The starting design is an antibody Fv set against a 3D domain-containing protein from Bacillaceae. All structures here are modeled, so every effect on binding is a prediction rather than a measurement.

Target: MAKAKEEEKAREIAKAKEEEKAREIAKAKEEERAKEVSKNNIESAKRELTVVATAYTADPSENGTYGGRVLTAMGHDLTANPNMRIIAVDPKVIPLGSKVWVEGYGEAIAGDTGSAIKGNRIDVLMGSKSKAMNWGRQTVKVKIL

Starting design: VH: EVKLLESGPGLVAPSESLSITCTISGFSITNHDFSWIRQPPGKGLEWLGVIDKFDDTYFNSLFKSRLSITRDNSKSQVFLEMDSLQTDDTAMYYCAKQIKTGGMGYWGQGTSVTVSS VL: EIVMTQSPKFMSTSIGDRVNITCKATQNIDNYVTWYQQKPGQSPQALIFLASRRYTGVPARFTGSGSGTDFTLTINNVKSEDLADYFCLQDYDMPSTFGSGTKLEIK

Predicted complex (target, then binder):
Amino acid sequence: MAKAKEEEKAREIAKAKEEEKAREIAKAKEEERAKEVSKNNIESAKRELTVVATAYTADPSENGTYGGRVLTAMGHDLTANPNMRIIAVDPKVIPLGSKVWVEGYGEAIAGDTGSAIKGNRIDVLMGSKSKAMNWGRQTVKVKIL
Amino acid sequence: EVKLLESGPGLVAPSESLSITCTISGFSITNHDFSWIRQPPGKGLEWLGVIDKFDDTYFNSLFKSRLSITRDNSKSQVFLEMDSLQTDDTAMYYCAKQIKTGGMGYWGQGTSVTVSS
Amino acid sequence: EIVMTQSPKFMSTSIGDRVNITCKATQNIDNYVTWYQQKPGQSPQALIFLASRRYTGVPARFTGSGSGTDFTLTINNVKSEDLADYFCLQDYDMPSTFGSGTKLEIK
């Protein structure tokens, strides 16, 4: 009775440990696959341009609010996702919804706009004022994927 | 409470220059962009230009050779200067805080400028 | 530059009415429209941004609609405090341009 119950518990622990290991392996494989896909997309980019890039935050003082939330032009909730990989663009230059690669920022979605973001100018979303200030104002390459 | 307050000369002689100061309170202006707009009597609103948080400026081409926009973040101030005023430059002049996703969200009360000899 | 043609220029209405104010752009401007209210003796105040998003604190009786070239501000259940000039702004291209305005009077 006690010996059989102890063996059953040991078997359940071993199964849970094996399942955790399998989840860790699956996560690592998915991360490796995502990196390979990103590299291939960058190498086959449809168009490249040079832009002036500044940074912004999801702070309500910088942005209009709707229902108490800061939303991108496309409706992404930045209040909930202040570190989202989003850029603001001029849609006449980079269409909204475009997947892009930004030198020094990484892969992102062109999901936002700005009244000062016209022509070959973008604004990258940063999670904090200090990160936005550290980005500063710089000339970078953008590849439309 | 966010407030923008314009202060200008009131009366300016033709061919002289205009200087207006926008003083901002209630928040740090360091990470924000500001526009200048005017409203001539009996006419619509005219966008003059914008200064961004990095001191880059963009002007309405109708006025661009006459305009200068500057800022002093330590004083929480934005400045408009306009040269060679004529009587048709008579207007209410406003400063406004830009909202990234569209338009000017907060406006000052405006300052009246009359160009007359 | 993009011209915003606003109509009507003047409107006289009664408390409780529904009012529609329109702006038409000379080209596609997506939804880059902001609506403003300017009460007598006051500076403009923003009502709607991105054509349909109500600024925090703006009464729900103000609604915005449209995209592309045709835009409408609707005031439902007009109140006496709605006596003002109303205008649209596009900021799709520089220079930003305003509609000529609509004066709303209350009977």
């Amino acid at each position: 009775m006690a010996k059989a119950k102890e063996e059953e518990k040991a078997r359940e622990i071993a199964k849970a440990k094996e399942e955790e290991k399998a989840r860790e392996i699956a996560k690592a494989k998915e991360e490796e696959r995502a990196k390979e896909v990103s590299k291939n997309n960058i190498e086959s980019a449809k168009r490249e341009l040079t832009v002036v890039a500044t940074a912004y935050t999801a702070d309500p003082s910088e942005n209009g609010t709707y229902g108490g939330r800061v939303l991108t032009a496309m409706g992404h909730d930045l209040t909930a996702n202040p570190n989202m990989r989003i850029i603001a663009v001029d849609p006449k230059v980079i269409p909204l919804g475009s997947k892009v690669w930004v030198e020094g920022y990484g892969e992102a979605i062109a999901g936002d706009t700005g009244s000062a973001i016209k022509g070959n100018r973008i604004d990258v979303l940063m999670g904090s004022k200090s990160k936005a200030m550290n980005w500063g104002r710089q000339t970078v390459k953008v590849k439309i994927l | 409470e966010v407030k923008l307050l314009e202060s200008g000369p009131g009366l300016v002689a033709p061919s002289e220059s205009l200087s207006i100061t926008c003083t901002i309170s209630g928040f740090s202006i360091t990470n924000h962009d500001f526009s200048w707009i005017r409203q001539p009597p009996g006419k619509g609103l005219e966008w003059l230009g914008v200064i961004d948080k990095f001191d880059d400026t963009y002007f309405n081409s109708l006025f661009k050779s006459r305009l200068s926009i500057t800022r002093d973040n330590s004083k929480s101030q934005v400045f408009l200067e306009m040269d060679s005023l004529q009587t048709d430059d008579t207007a209410m002049y406003y400063c406004a805080k830009q909202i990234k996703t569209g338009g000017m969200g907060y406006w000052g009360q405006g300052t009246s400028v009359t160009v007359s000899s | 530059e993009i011209v915003m043609t606003q109509s009507p220029k003047f409107m006289s209405t009664s408390i409780g009415d529904r009012v529609n104010i329109t702006c038409k752009a000379t080209q596609n401007i997506d939804n880059y429209v902001t609506w403003y209210q300017q009460k007598p003796g006051q500076s403009p105040q923003a009502l709607i941004f991105l054509a349909s998003r109500r600024y925090t604190g703006v009464p729900a009786r103000f609604t915005g609609s449209g995209s592309g070239t045709d835009f409408t501000l609707t005031i439902n259940n007009v109140k006496s405090e709605d006596l003002a000039d109303y205008f649209c702004l596009q900021d799709y291209d520089m220079p930003s341009t305003f509609g000529s305005g609509t004066k709303l009077e209350i009977k």

Numbering runs sequentially along each chain, not by an antibody scheme. Heavy-chain CDR-H2 lies against the target's strands and a nearby loop, with Asp52 and Asp56 forming salt bridges to target Arg121 and Arg137. In CDR-H3, heavy-chain Lys100 packs against target Tyr56 and pairs with target Asp123. Light-chain CDR-L2 meets the target loop from Thr65 to Ala73, while CDR-L3 touches target Lys92 and Lys118.

Each trial applies substitutions to the parent, the best design so far, and is compared with it.

## Trial 1: CDR-H1 and CDR-L2

What happens with heavy-chain Ser28 to Leu plus light-chain Leu50 to Trp, Arg54 to Tyr and Tyr55 to Phe?

Result: The set is predicted to diminish binding. Trp50 packs against target Thr72 and Ala73, and Tyr54 against target Tyr66, where the old residues only grazed the surface. Phe55 stays marginal and Leu28 makes no lasting contact. The added packing leaves the decline unexplained.

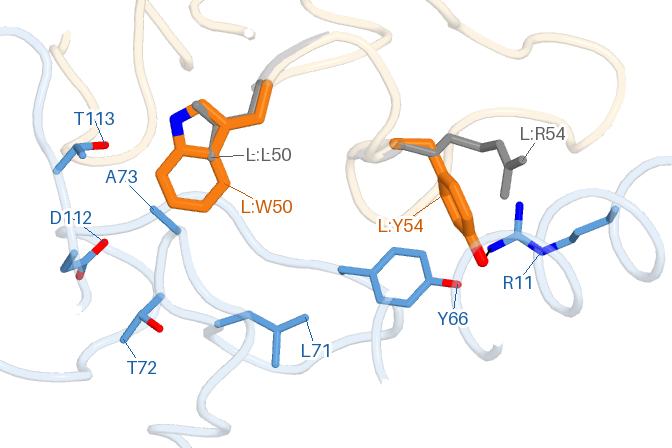
Light-chain Leu50 to Trp and Arg54 to Tyr near target Tyr66, Thr72 and Ala73, with old side chains gray, new ones orange and target residues blue. Only one of the repeated predictions is pictured each time, with dashes for its possible hydrogen bonds; the discussion ignores those that don't recur across predictions.

## Trial 2: Light-chain 91

How does light-chain Asp91 to Ser fare?

Result: It is predicted to destabilize the complex. The backbone hydrogen bond to target Lys118 survives, and light-chain Met94 gains contact with target Ala116. No lost contact accounts for this, though the acid may suit the positive charge of nearby Lys118.

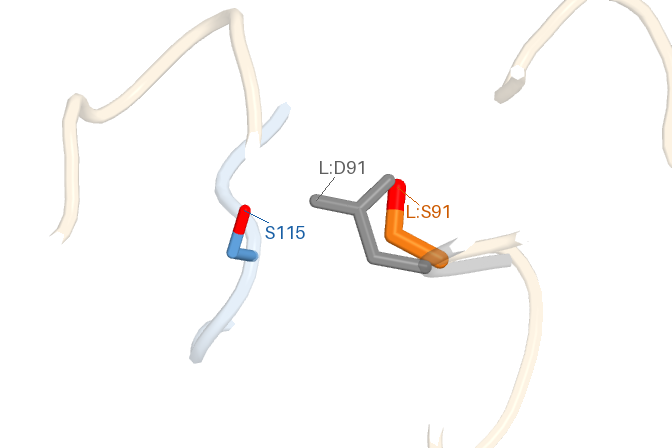
Light-chain Asp91 to Ser beside target Ser115.

## Trial 3: Heavy-chain 101

What does heavy-chain Thr101 to Ile do?

Result: It is predicted to be tolerated, with no clear gain, so the parent stays. Threonine skims target Leu71, Asp112 and Thr113, whereas isoleucine packs against Thr113. Extra nonpolar contact appears to be worth little in this partly polar spot.

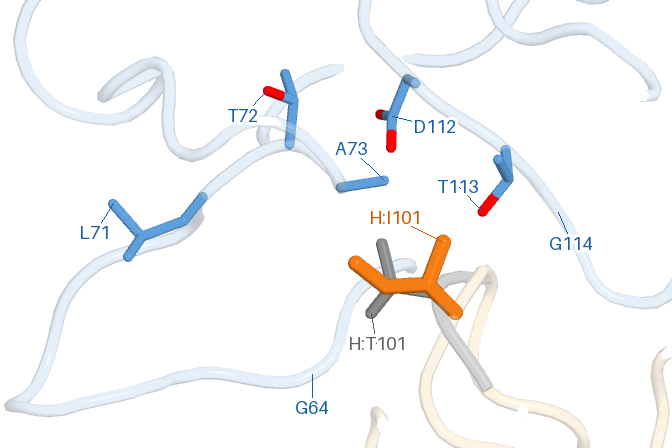
Heavy-chain Thr101 to Ile near target Leu71, Asp112 and Thr113.

## Trial 4: Light-chain 92

What follows from light-chain Tyr92 to Asp?

Result: The substitution is predicted to be damaging. Tyrosine's packing and backbone hydrogen bond with target Lys92 give way to a salt bridge, while neighboring light-chain Asp93 loses its own bridge to that lysine. The design seems to swap one charge pair for another at the cost of packing.

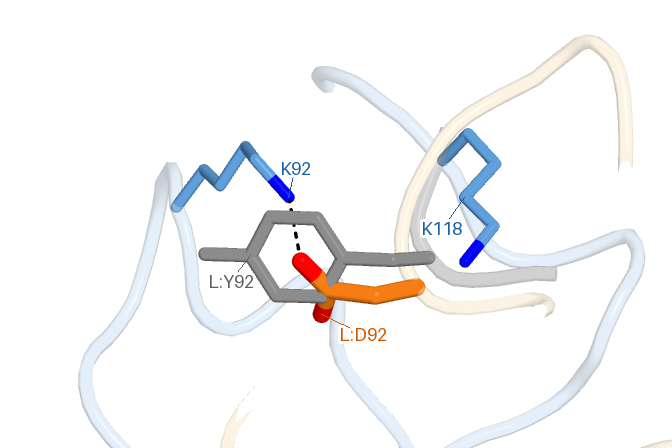
Light-chain Tyr92 to Asp beside target Lys92 and Lys118.

## Trial 5: Both chains

What about heavy-chain Asp52 to Asn and Ile99 to Lys, with light-chain Tyr32 to Phe and Tyr55 to Trp?

Result: These are predicted to destabilize the complex severely, and no reliable binding arrangement emerges. In the parent, Asp52 pairs with target Arg121, Ile99 packs against target Asn63, Tyr32 rests on target Pro91 and Thr113, and Tyr55 brushes target Thr65. Removing the acid's charge is one plausible cause, but it is not tested separately.

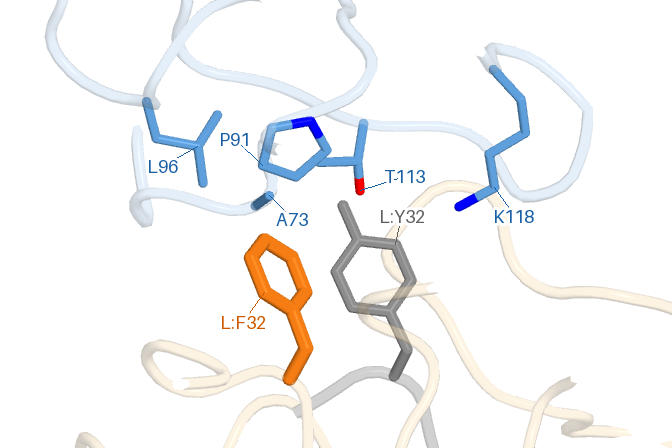
Light-chain Tyr32 to Phe near target Pro91 and Thr113.

## Trial 6: Light-chain 53 and 56

How does the design respond to light-chain Arg53 to Ala and Thr56 to Asn?

Result: The pair is predicted to diminish binding sharply, leaving the Fv's placement uncertain. The parent's Arg53 packs against target Tyr66 and hydrogen-bonds to the backbone of target Thr72 and Ala73, which alanine's side chain cannot do. Thr56 hydrogen-bonds to target Thr65, so either substitution could contribute.

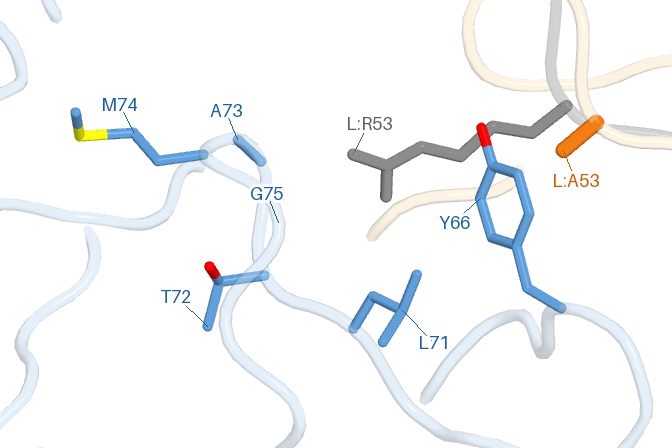
Light-chain Arg53 to Ala near target Tyr66, Thr72 and Ala73.

## Trial 7: Light-chain 53

What does light-chain Arg53 to His do alone?

Result: It is predicted to be highly damaging, again without a dependable model of the complex. This isolates position 53. Histidine, like alanine, probably lacks the reach and the multiple donors that let arginine lie along target Tyr66 while bonding to the loop's backbone.

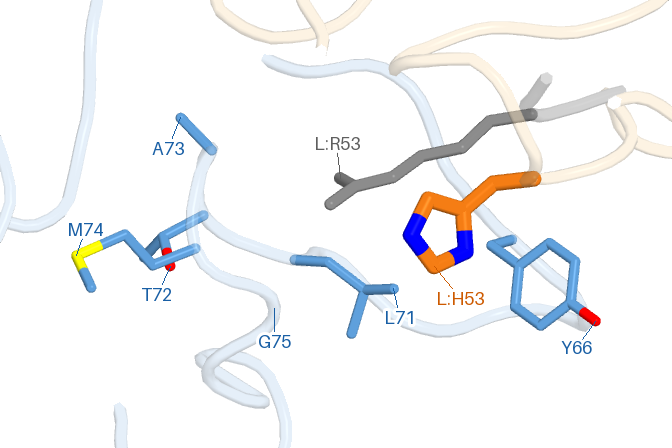
Light-chain Arg53 to His near target Tyr66, Thr72 and Ala73.

## Trial 8: CDR-H2, CDR-H3 and CDR-L3

What comes of heavy-chain Asp56 to Phe and Lys100 to Arg, with light-chain Asp91 to Phe and Tyr92 to Phe?

Result: Together they are predicted to destabilize the complex. Phe56 packs against target Arg137 but forfeits the salt bridge. Arg100 pairs with target Asp112 instead of Asp123, Phe91 adds packing on target Ser115, and Phe92 still rests on target Lys92. Removing two acids beside basic target residues may outweigh the new contacts.

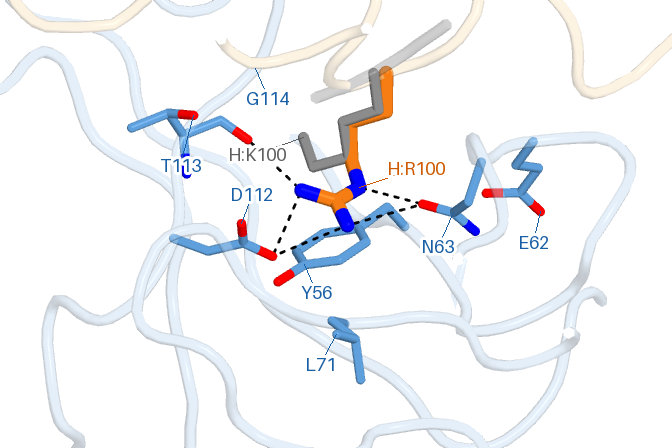
Heavy-chain Lys100 to Arg among target Tyr56, Asn63 and Asp112.

## Trial 9: CDR-H1, CDR-H2 and CDR-L2

What is the effect of heavy-chain Asn31 to Tyr and Phe54 to Leu, with light-chain Arg54 to Asn and Tyr55 to Phe?

Result: Predicted binding is essentially unchanged, and the parent is retained. Tyr31 packs against target Met133, which asparagine only grazed. Leu54 keeps target Thr54 and Arg137 but exchanges Gly136 for Arg121, and heavy-chain Lys53 gains a salt bridge to target Asp123. Both light-chain positions remain peripheral.

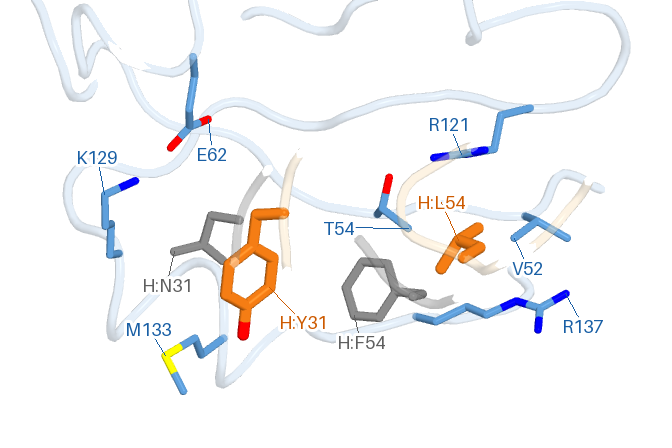
Heavy-chain Phe54 to Leu and Asn31 to Tyr near target Thr54, Met133 and Arg137.

## Trial 10: CDR-H2, CDR-H3 and CDR-L3

How do heavy-chain Tyr58 to Leu, Lys100 to Asn and Thr101 to Ile fare with light-chain Asp93 to Gly?

Result: The combination is predicted to diminish binding. Leu58 and Ile101 gain packing on target Lys118 and Thr72, respectively. However, Asn100 loses the packing on target Tyr56 and the salt bridge to target Asp123, and Gly93 lets go of target Lys92. The two missing charge pairs are the likeliest explanation.

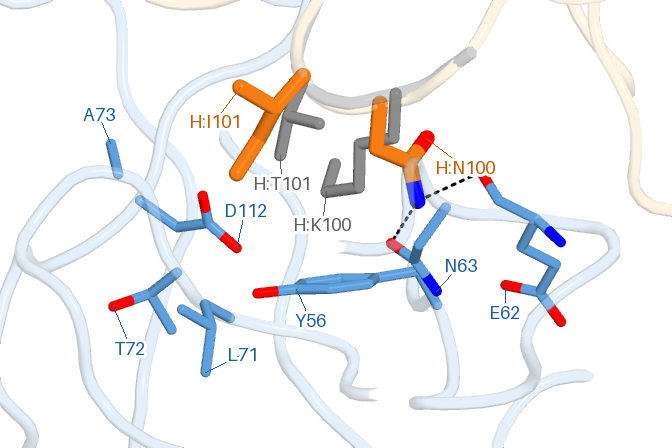
Heavy-chain Lys100 to Asn and Thr101 to Ile near target Tyr56, Asn63 and Thr72.

## Trial 11: Heavy-chain 54

What happens with heavy-chain Phe54 to Met?

Result: It is predicted to boost binding, and this design becomes the parent. Methionine covers the same target residues, Thr54, Gly136 and Arg137, while heavy-chain Lys53 gains a salt bridge to target Asp123. A flexible side chain may fit better than the ring. The bridge is unlikely to be the whole explanation, since it also appears in trial 9.

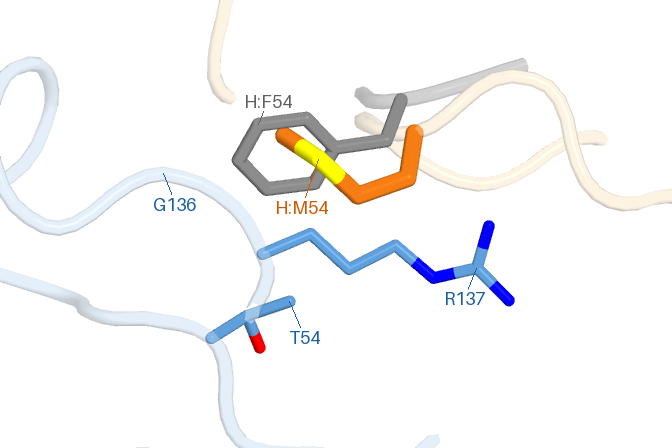
Heavy-chain Phe54 to Met against target Thr54, Gly136 and Arg137.

## Trial 12: CDR-H3, CDR-L2 and CDR-L3

What about heavy-chain Gly103 to Leu with light-chain Leu50 to Gln, Tyr55 to Phe and Tyr92 to Trp?

Result: These are predicted to be damaging. Trp92 merely repeats tyrosine's contacts with target Lys92, Gln50 and Phe55 stay marginal, and Leu103 loses glycine's faint touch on target Ser115. Heavy-chain Lys100 also loses its backbone bond to target Glu62, and heavy-chain Thr101 its packing in this parent on target Thr113, suggesting a disturbed CDR-H3.

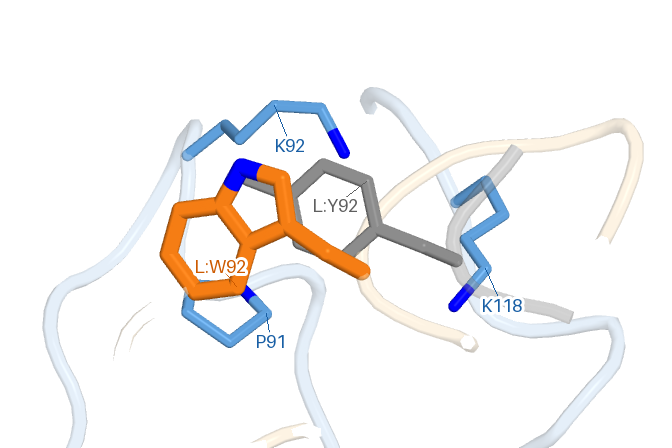
Light-chain Tyr92 to Trp near target Pro91, Lys92 and Lys118.

## Trial 13: Heavy-chain 99 and 100

What do heavy-chain Ile99 to Leu and Lys100 to Arg do together?

Result: The pair is predicted to be tolerated but no better, and is not kept. Leu99 packs against target Asn63 as isoleucine does. Arg100 retains target Tyr56, switches its salt bridge from target Asp123 to Asp112, and hydrogen-bonds to target Asn63 and Thr113. Either long, positive side chain apparently finds an acid here.

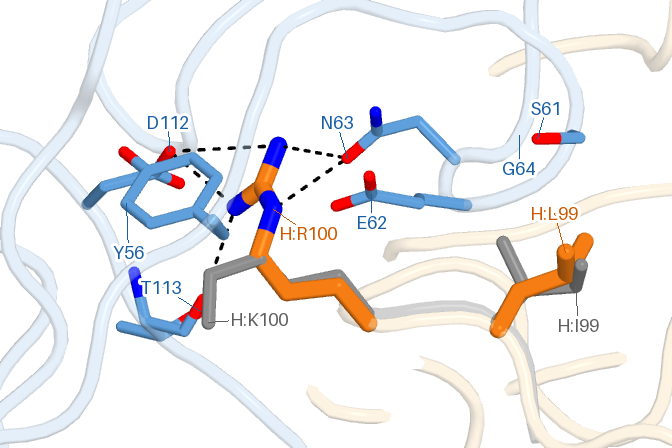
Heavy-chain Ile99 to Leu and Lys100 to Arg near target Tyr56, Asn63 and Asp112.

## Trial 14: CDR-H3 and CDR-L2

What follows from heavy-chain Ile99 to Pro and light-chain Thr56 to Gln?

Result: They are predicted to destabilize the complex. Pro99 still packs against target Asn63, and Gln56 still hydrogen-bonds to target Thr65. Elsewhere, heavy-chain Lys53 comes close to the like-charged target Arg121, and light-chain Phe49 loses target Gly64. Proline's rigidity might shift the fit, though neither substitution is isolated.

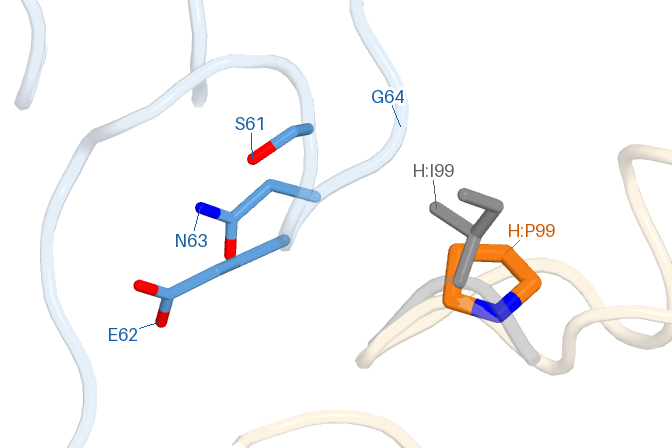
Heavy-chain Ile99 to Pro beside target Glu62, Asn63 and Gly64.

## Trial 15: CDR-H2, CDR-H3 and CDR-L1

How do heavy-chain Tyr58 to Leu, Ile99 to Leu and Thr101 to Asn fare with light-chain Asn31 to Lys?

Result: The set is predicted to stabilize the complex, and all four carry forward. Leu58 packs against target Ala116 and Lys118, whereas tyrosine only skimmed target Arg121. Asn101 replaces packing with hydrogen bonds to target Asp112 and Thr113, and Leu99 stays on target Asn63. Lys31 bonds to the backbone of target Ala73, where asparagine had no steady partner. These gains come without sacrificing a salt bridge, though their separate shares are unknown.

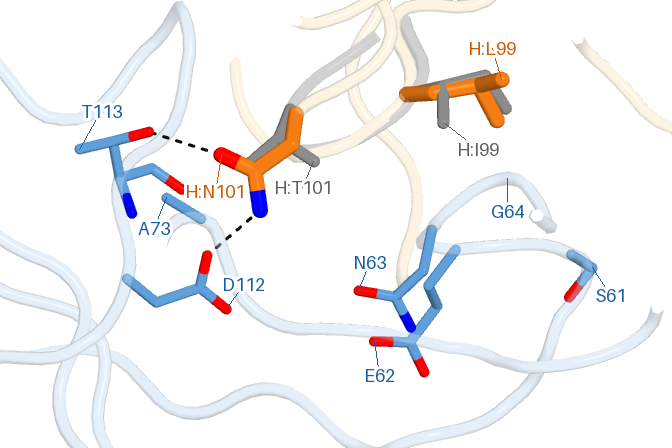
Heavy-chain Thr101 to Asn and Ile99 to Leu near target Asn63, Asp112 and Thr113.

## Trial 16: Light-chain 32 and 92

What is the effect of light-chain Tyr32 to Leu and Tyr92 to Leu?

Result: The pair is predicted to be advantageous and joins the parent. Leu32 keeps target Thr113 but releases target Pro91. Leu92 takes over Pro91 and still packs against target Lys92, though without the backbone hydrogen bond. Two compact nonpolar side chains may share this patch better than two rings.

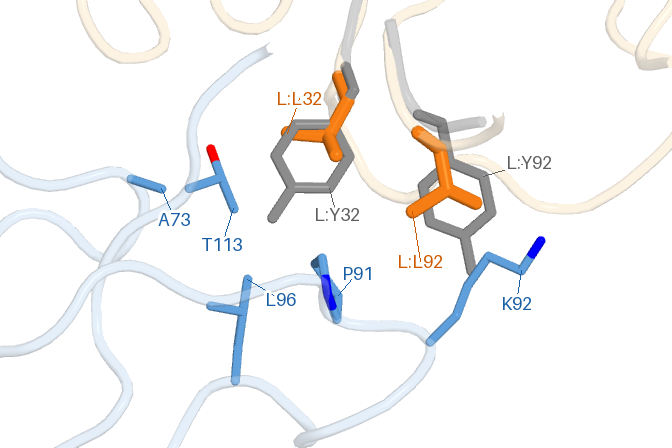
Light-chain Tyr32 to Leu and Tyr92 to Leu near target Pro91, Lys92 and Thr113.

## Trial 17: CDR-H2 and CDR-L3

What comes of heavy-chain Val50 to Phe, Lys53 to Val and Asp56 to Glu, with light-chain Asp93 to Tyr?

Result: These are predicted to diminish binding greatly. Val53 loses lysine's links to target Ala55 and Asp123. Glu56 bridges only target Arg137, where this parent's aspartate also reaches Arg121, and Tyr93 touches target Lys92 without a salt bridge. Phe50 extends its packing from target Ala116 to Ser115, which probably cannot offset the lost charge pairs.

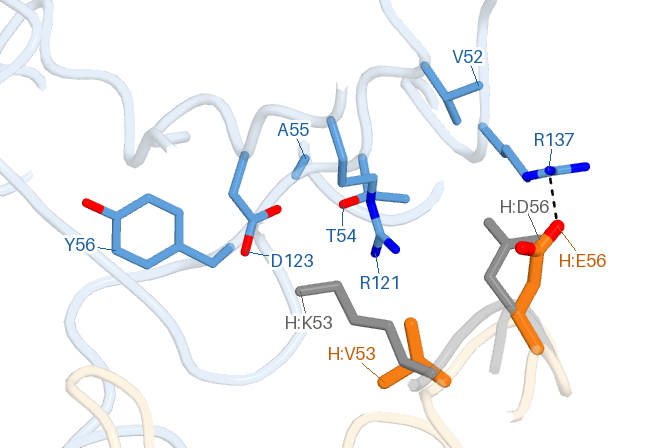
Heavy-chain Lys53 to Val and Asp56 to Glu near target Arg121, Asp123 and Arg137.

## What the target wants

The best design comes from trial 16 and is predicted to bind far better than the start, with a confidently modeled interface. It carries heavy-chain Met54, Leu58, Leu99 and Asn101, and light-chain Lys31, Leu32 and Leu92.

Final design: VH: EVKLLESGPGLVAPSESLSITCTISGFSITNHDFSWIRQPPGKGLEWLGVIDKMDDTLFNSLFKSRLSITRDNSKSQVFLEMDSLQTDDTAMYYCAKQLKNGGMGYWGQGTSVTVSS VL: EIVMTQSPKFMSTSIGDRVNITCKATQNIDKLVTWYQQKPGQSPQALIFLASRRYTGVPARFTGSGSGTDFTLTINNVKSEDLADYFCLQDLDMPSTFGSGTKLEIK

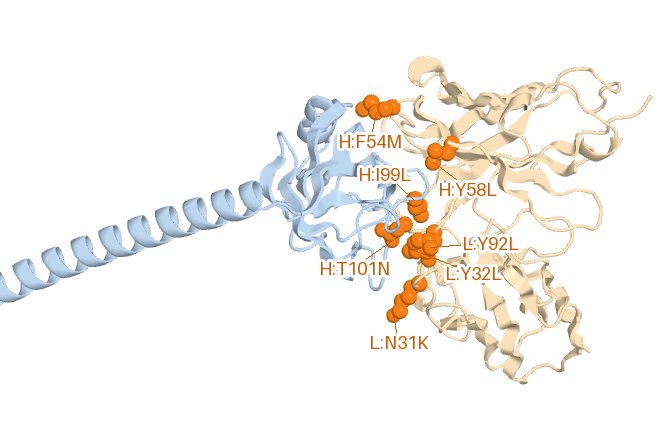
The final complex, with the target pale blue, the binder pale orange and side chains that differ from the start as orange spheres.

The predictions favor matching the target's charges: heavy-chain Asp52 and Asp56 against target Arg121 and Arg137, heavy-chain Lys53 and a lysine or arginine at heavy-chain 100 near target Asp123 and Asp112, and light-chain Asp93 against target Lys92. Much of this evidence comes from grouped substitutions. Single substitutions support keeping light-chain Asp91 and, most strongly, light-chain Arg53 on the target's Tyr66 to Ala73 loop.

Around these anchors, the models prefer medium-sized nonpolar side chains: methionine at heavy-chain 54 and, as parts of groups, leucine at heavy-chain 58 and light-chain 32 and 92. Asparagine at heavy-chain 101 appears to suit target Asp112. The predictions argue against shortening light-chain Arg53, placing an acid at light-chain 92, or giving up salt bridges for aromatic bulk.